A surface built mostly from helices poses a problem of fit: a binder must cover its nonpolar patches while giving partners to the polar and charged groups in between. This site on the replicative DNA helicase from Bacillota is such a surface, and the binder is a nanobody. No binding measurements enter this account; every structure and outcome is a computed prediction.

Target sequence: MQYTDAEAALIGGLISTYFFQPAVSASLKDAYSRVLEHLHQNALTSSDLQQIRKAVNFLMPMCQANRQTQRELMGVNARTTALLNGSR

Starting nanobody: EVQLVESGGGVVQPGGSLRLSCAASGFSLRYITMYWYRQAAGIERELIARIAIRDRKYYVDSVKGRFTISRDNSENTMYLQMNSLRAEDTGLYYCAKRDYFRPSRDGDIWGQGTLVTVSS

Co-folded model of the target and the binder:
Amino acid sequence: MQYTDAEAALIGGLISTYFFQPAVSASLKDAYSRVLEHLHQNALTSSDLQQIRKAVNFLMPMCQANRQTQRELMGVNARTTALLNGSR
Amino acid sequence: EVQLVESGGGVVQPGGSLRLSCAASGFSLRYITMYWYRQAAGIERELIARIAIRDRKYYVDSVKGRFTISRDNSENTMYLQMNSLRAEDTGLYYCAKRDYFRPSRDGDIWGQGTLVTVSS
């Protein structure tokens, strides 16, 4: 079981839009670059999934003006939990 | 901030080719869905091509086989290769991405557009 293409595009778009801004530290940019490359290669680890959940939870309040994004991120969180459980 | 800049439009004869570019800044093109739209006079903008994560592609039937969407991650640029151009391909061509944070009423983030004119 993997993220759907729509879920993966949302994760990639949201993370790359926020965490690649100039104000974000180089170490944090590097960490999320690795997560996004694993997402692109369909090679996510449990550590990657936990990082995605942290990013989504951090960014969800910033999306409050966009109800569609909020609903989709709730779905991503549910999927992330299912993927973490399946990886055990 | 996020910006999209289209280029490569021009005047071309029927049967000719053009390559449009969409230069992106403020995010990485590699990981998201990107769109090409066109707008002919008197018609609403129509989606013509889309490239999703892992380079999955969609084309509207009227351009399938003639247009190719692609991206170059090292240049953070998306392309639309347009071959076998027809008069009905004339219009203003836009690239777009989704705005995740602002209300969806304002829609996606769009470039300025680049004009393609196909005439003999």
């Amino acid at each position: 079981m993997q993220y759907t293409d729509a879920e993966a595009a949302l994760i990639g778009g949201l993370i790359s839009t926020y965490f690649f801004q100039p104000a974000v530290s180089a170490s944090l940019k590097d960490a999320y670059s690795r997560v996004l490359e694993h997402l692109h290669q369909n090679a996510l680890t449990s550590s990657d999934l936990q990082q995605i959940r942290k990013a989504v939870n951090f960014l969800m309040p910033m999306c409050q003006a966009n109800r569609q994004t909020q609903r989709e991120l709730m779905g991503v969180n549910a999927r992330t939990t299912a993927l973490l459980n399946g990886s055990r | 901030e996020v910006q999209l800049v289209e280029s490569g439009g021009g005047v071309v004869q029927p049967g000719g080719s053009l390559r449009l570019s969409c230069a992106a800044s403020g995010f990485s093109l590699r990981y998201i869905t990107m769109y090409w739209y066109r707008q002919a006079a008197g018609i609403e903008r129509e989606l013509i091509a889309r490239i999703a994560i892992r380079d999955r592609k969609y084309y509207v039937d009227s351009v399938k086989g003639r247009f190719t969407i692609s991206r170059d991650n090292s240049e953070n640029t998306m392309y639309l290769q347009m071959n076998s151009l027809r008069a009905e391909d004339t219009g203003l061509y836009y690239c777009a991405k989704r705005d995740y944070f602002r209300p969806s009423r304002d829609g996606d983030i769009w470039g300025q557009g680049t004009l393609v004119t196909v005439s003999s």

Residues are numbered sequentially along each chain, not by an antibody scheme. Every edit is made in the nanobody, and each step is compared with the best design so far.

The first step is F101->G in CDR3, where the phenylalanine rests against target L14, M62 and C63. The modelled interaction gets weaker, and the edit is dropped. Glycine only grazes target Y18, M62 and A65, and binder D99 loses its backbone hydrogen bond to target N66. Removing the ring probably leaves a hydrophobic patch uncovered.

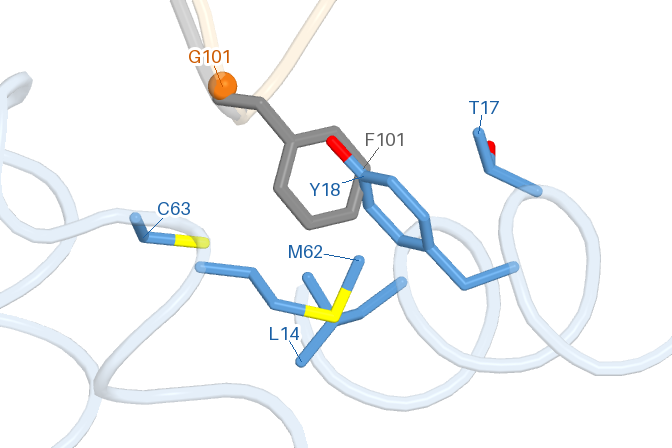
F101->G near target L14, M62 and C63, with the old side chain gray, the new residue orange and target residues blue. Throughout, dashed lines are the polar contacts of just the one model drawn; the text counts only contacts that most of the models share.

I32->V + I53->L changes a CDR1 residue lying on target G13 and a CDR2 residue touching target A8, L39 and H40. The pair is predicted to boost binding and is carried forward. V32 merely brushes target G13 and S16, while L53 keeps its predecessor's partners. Leucine's branching may fit better, but the contacts do not explain the gain, and neither edit can be credited alone.

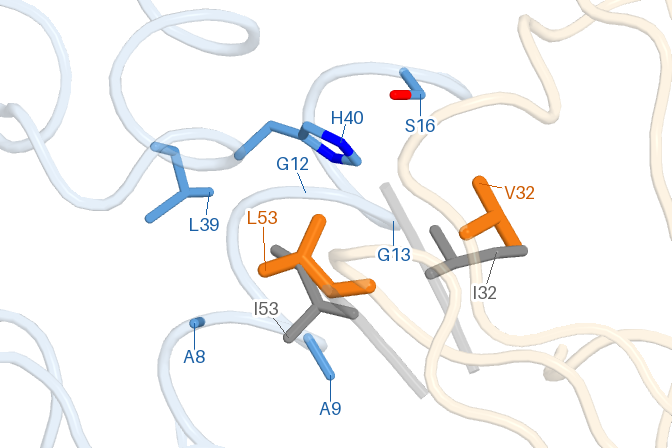
I32->V + I53->L beside target A8, G13, S16, L39 and H40.

Next comes Y31->F + V32->Y. Binder Y31 lies against target G12, L36, E37 and H40 and hydrogen-bonds to E37; V32 skims target G13 and S16. This variant badly underperforms in silico and is discarded. F31 touches target G12, S16 and L36 but lacks the hydroxyl for E37. Y32 hydrogen-bonds to target T17 and the G13 backbone, while binder K97 loses its bond to T17. The missing hydroxyl, crowding by the new tyrosine, or both could be responsible.

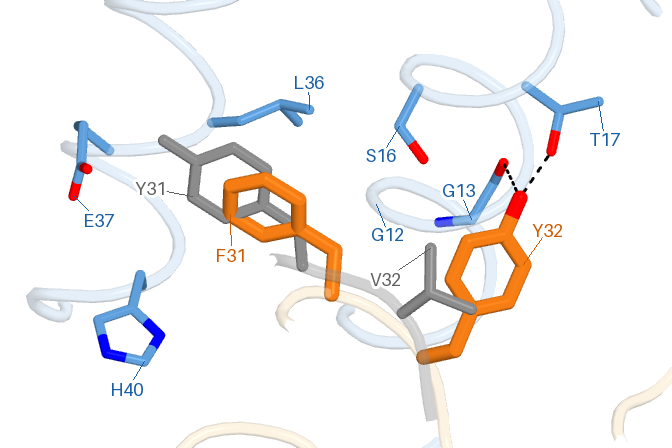
Y31->F + V32->Y among target G12, G13, T17, L36 and E37.

R30->K exchanges the CDR1 arginine that forms a salt bridge with target E37. The edit is predicted to be harmless but brings no clear gain, so arginine stays. Lysine makes the same bridge, suggesting that either positive group can serve.

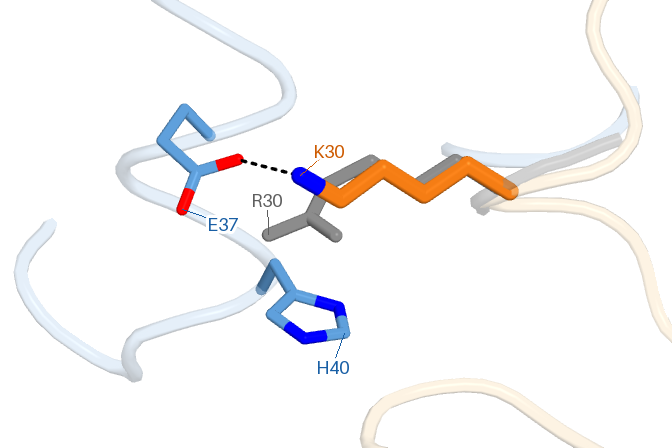
R30->K next to target E37 and H40.

K97->Y replaces the CDR3 lysine that hydrogen-bonds to target T17. It is expected to reduce affinity sharply and is not kept. Tyrosine also bonds to T17, so that bond alone cannot explain the difference. Binder D99 loses its backbone bond to target N66, hinting that the bulky, neutral ring disturbs the loop.

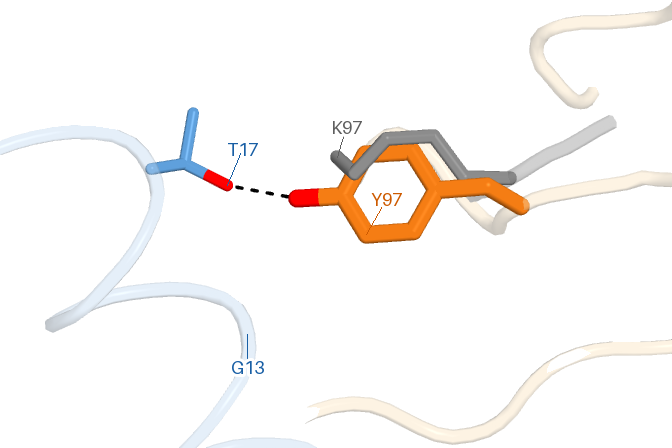
K97->Y beside target G13 and T17.

In CDR1, S28->I alters a serine resting on target F20. The modelled interaction gets stronger, making this the best design so far. I28 contacts both F20 and S16 of the target and forms a backbone-to-backbone hydrogen bond with S16, while binder R30 gains a bond to target H40. The larger nonpolar side chain plausibly settles the loop against the helix.

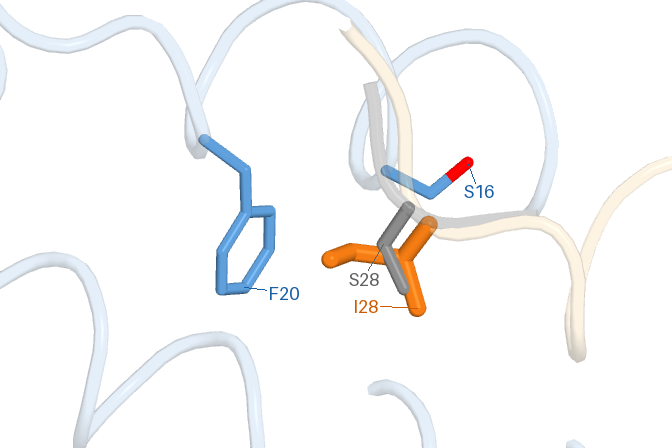
S28->I with target S16 and F20.

R54->P acts on CDR2, where the arginine hydrogen-bonds to the backbone of target L39 and H40 and leans on H40 and N42. The edit is predicted to be very harmful and is set aside. Proline touches only H40; binder L53 also loses contact with target L39, and binder R30 its bond to H40. The likely cause is that proline has no donor for the backbone carbonyls at this helix end.

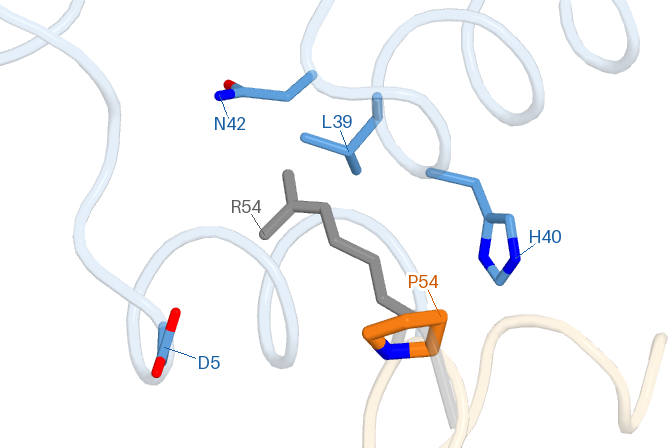
R54->P near target D5, L39, H40 and N42.

I28->Q + R54->N changes that same arginine along with the isoleucine on target S16 and F20. Together they are predicted to diminish binding greatly, and neither is retained. Q28 still touches F20 but loses the backbone bond to S16. N54 hydrogen-bonds to target H40, yet seems too short to reproduce arginine's wider network. The cost cannot be divided between the edits.

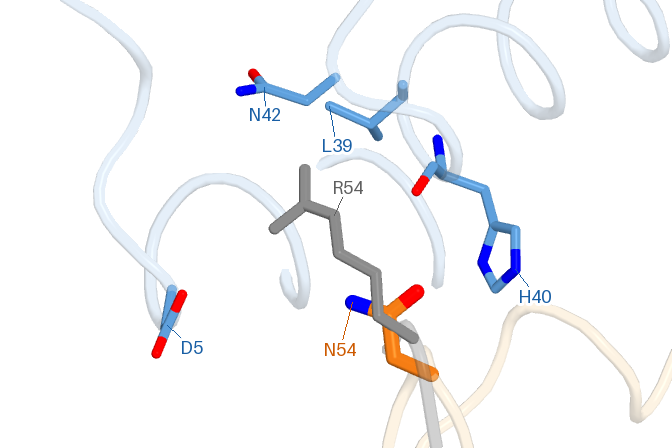
The R54->N edit with target L39, H40 and N42.

R54->N + R98->N replaces the arginine at the helix end and a CDR3 arginine that hydrogen-bonds to target T69 and pairs with E72. The modelled interaction gets much weaker, so both arginines stay. N54 makes only glancing contact with target D5 and H40, N98 has no stable partner, and CDR1 loses bonds to target S16 and H40. Short, neutral amides probably lack the reach or charge required at one or both positions.

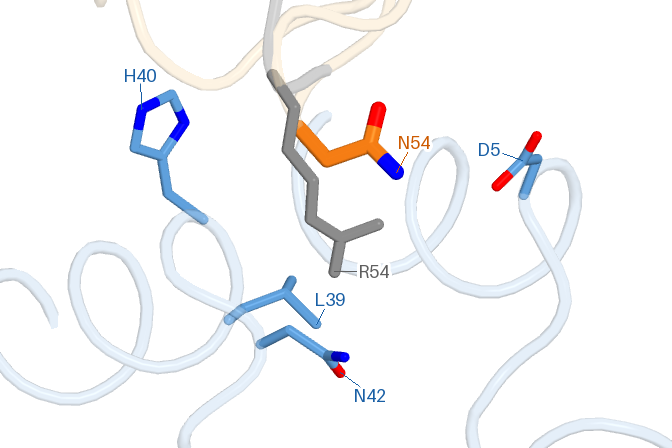
The R54->N edit beside target D5, H40 and N42.

In R30->K + F101->P, the arginine engages target E37 and H40, and the phenylalanine covers target L14, M62 and C63. The combination underperforms in silico by a wide margin and is dropped. K30 keeps the salt bridge but not the hydrogen bond to H40. P101 touches target L14, Y18 and C63 while giving up M62, and binder R98 loses its links to target T69 and E72. Since R30->K alone is neutral in an earlier step, proline is the likelier cause, perhaps by reshaping CDR3.

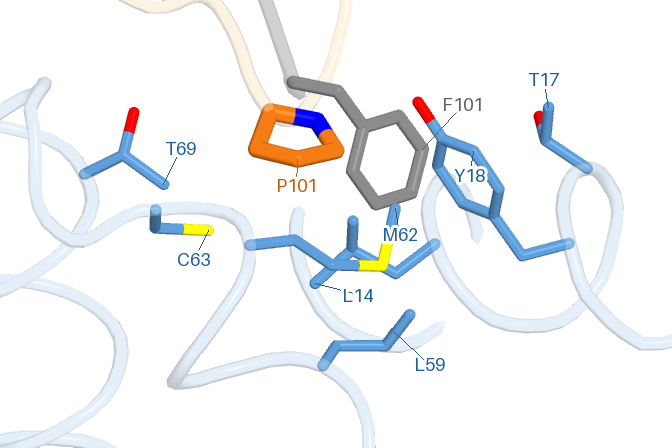
The F101->P edit among target L14, Y18, M62 and C63.

R30->K + V32->D again replaces the arginine on target E37 and H40, now with the valine that lightly touches target G13 and S16. This pair is expected to enhance affinity and becomes part of the best design so far. K30 bridges to E37 and rests on H40, while D32 sits against G13. Binder R54, F101 and S104 gain interactions with target N42, Y18 and N66, respectively. Aspartate may help position the neighbouring loops, but it forms no salt bridge with the target and is not tested alone.

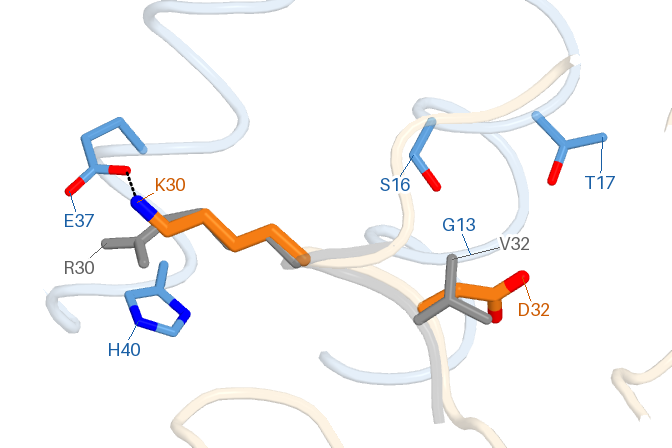
R30->K + V32->D near target G13, S16, E37 and H40.

Y31->L + R56->N changes the tyrosine that spans target G12, S16, L36 and H40 and bonds to E37, plus a CDR2 arginine paired with target D5. The step is predicted to be strongly harmful and is discarded. L31 preserves much of the packing but loses E37, and N56 scarcely reaches D5. Each edit deprives an acidic target residue of a partner, and either could matter; a new bridge from binder R54 to D5 apparently does not compensate.

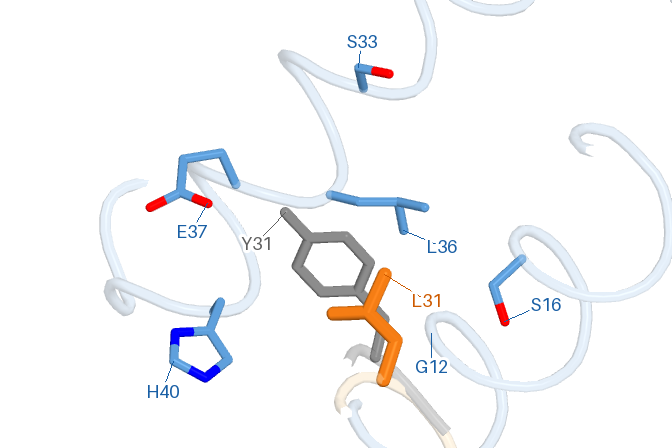
The Y31->L edit among target G12, S16, L36, E37 and H40.

Y100->N replaces a CDR3 tyrosine that lies across target L10, G13 and L14 and bonds through its backbone to T69. Modelled binding is much weaker, and tyrosine stays. Asparagine retains only the L14 contact, while binder R54 shifts from the backbone of target L39 and H40 toward Y3 and D5. A broad ring probably covers the helix around the glycine in a way that a small amide cannot.

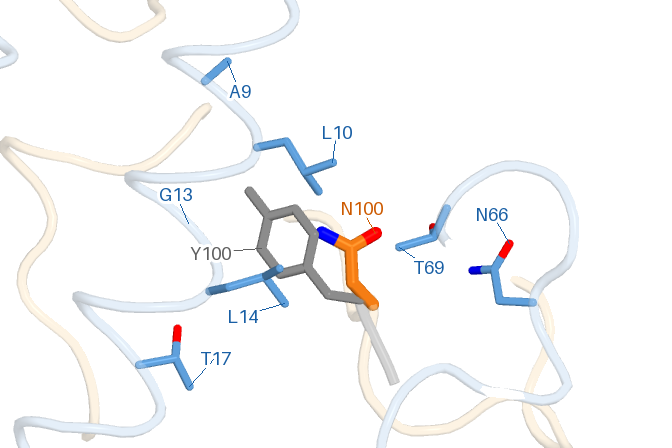
Y100->N beside target L10, G13, L14 and T69.

With R54->T, the arginine being replaced hydrogen-bonds to target L39, H40 and N42. The edit is predicted to diminish binding severely and is not adopted. Threonine only brushes target D5, and binder I28 and K97 lose their bonds to target S16 and T17. As with proline and asparagine, a short side chain appears unable to stand in for arginine's long reach and multiple donors.

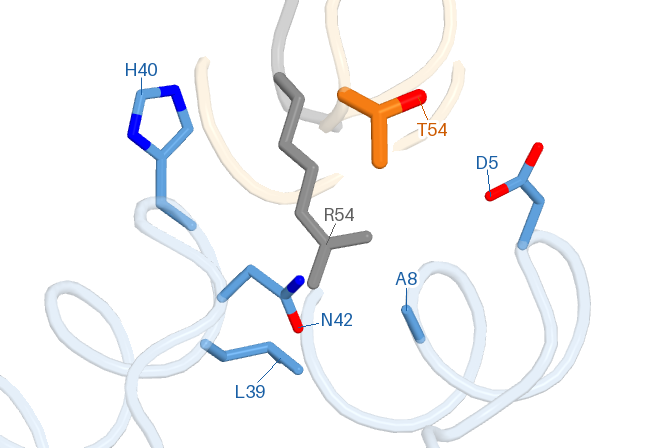
R54->T with target D5, L39, H40 and N42.

K97->D reverses the charge of the lysine bonded to target T17. It is expected to reduce affinity greatly, so lysine remains. The modelled pose is too uncertain to assign contacts. An acid may upset the local charge balance, but that is conjecture.

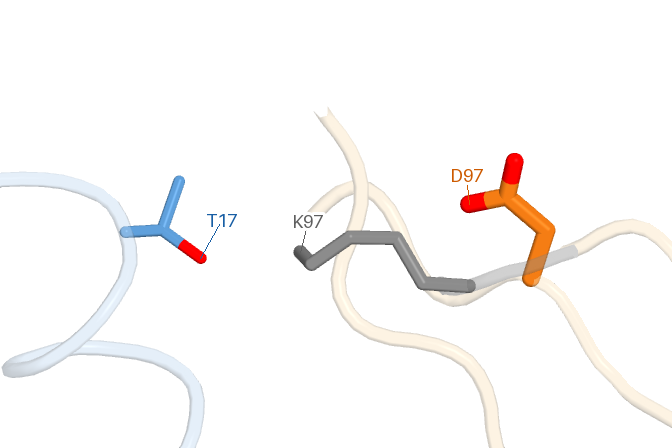
K97->D next to target T17.

K97->F puts a nonpolar ring in place of the same partner of target T17. The variant underperforms heavily in silico and is dropped. Phenylalanine hardly contacts T17, and its ring cannot supply the hydrogen bond. Taken with tyrosine and aspartate, this suggests a preference for a flexible, positively charged side chain.

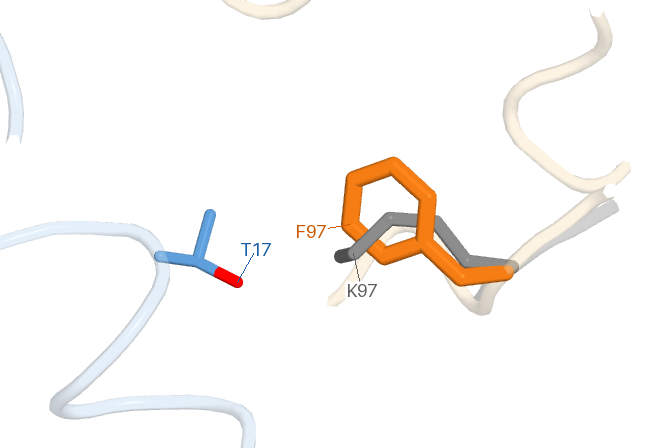
K97->F next to target T17.

The best design overall carries S28->I + R30->K + I32->D + I53->L, with position 32 passing through valine. It far outperforms the starting nanobody in silico, and its interface is predicted with confidence.

Final nanobody: EVQLVESGGGVVQPGGSLRLSCAASGFILKYDTMYWYRQAAGIERELIARIALRDRKYYVDSVKGRFTISRDNSENTMYLQMNSLRAEDTGLYYCAKRDYFRPSRDGDIWGQGTLVTVSS

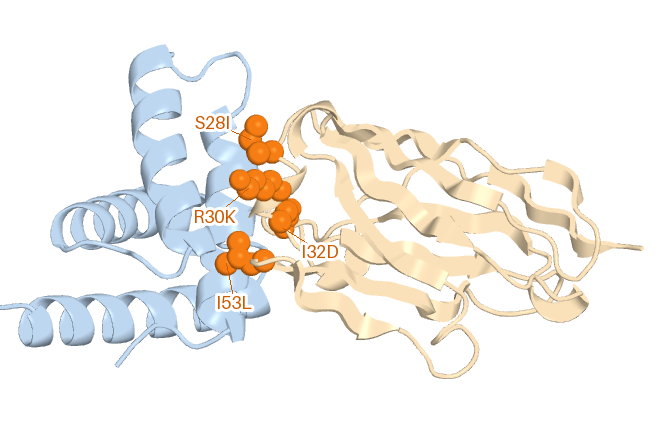
The whole final complex, with the target pale blue, the binder pale orange and side chains that differ from the start as orange spheres.

The predictions favor a binder that lays aromatic rings on this target's helices and surrounds them with long, basic side chains. Single edits give the clearest support to binder Y100 over target L10, G13 and L14; binder F101 on the patch around target M62 and C63; binder R54 at the helix end formed by target L39 and H40; and binder K97 beside target T17. Combined edits suggest, less directly, keeping binder Y31, R56 and R98 as partners for target E37, D5 and E72, respectively.

The room for adjustment lies in CDR1 and CDR2. Binder position 28 favors isoleucine over serine against target F20, and position 30 accepts lysine or arginine opposite target E37. Leucine at 53 and a compact valine or aspartate at 32 appear in pairs predicted to be helpful. The predictions argue against shortening R54, shrinking the rings at 100 and 101, or making position 97 aromatic or acidic, and more tentatively against removing the hydroxyl at 31 or adding a bulky ring at 32.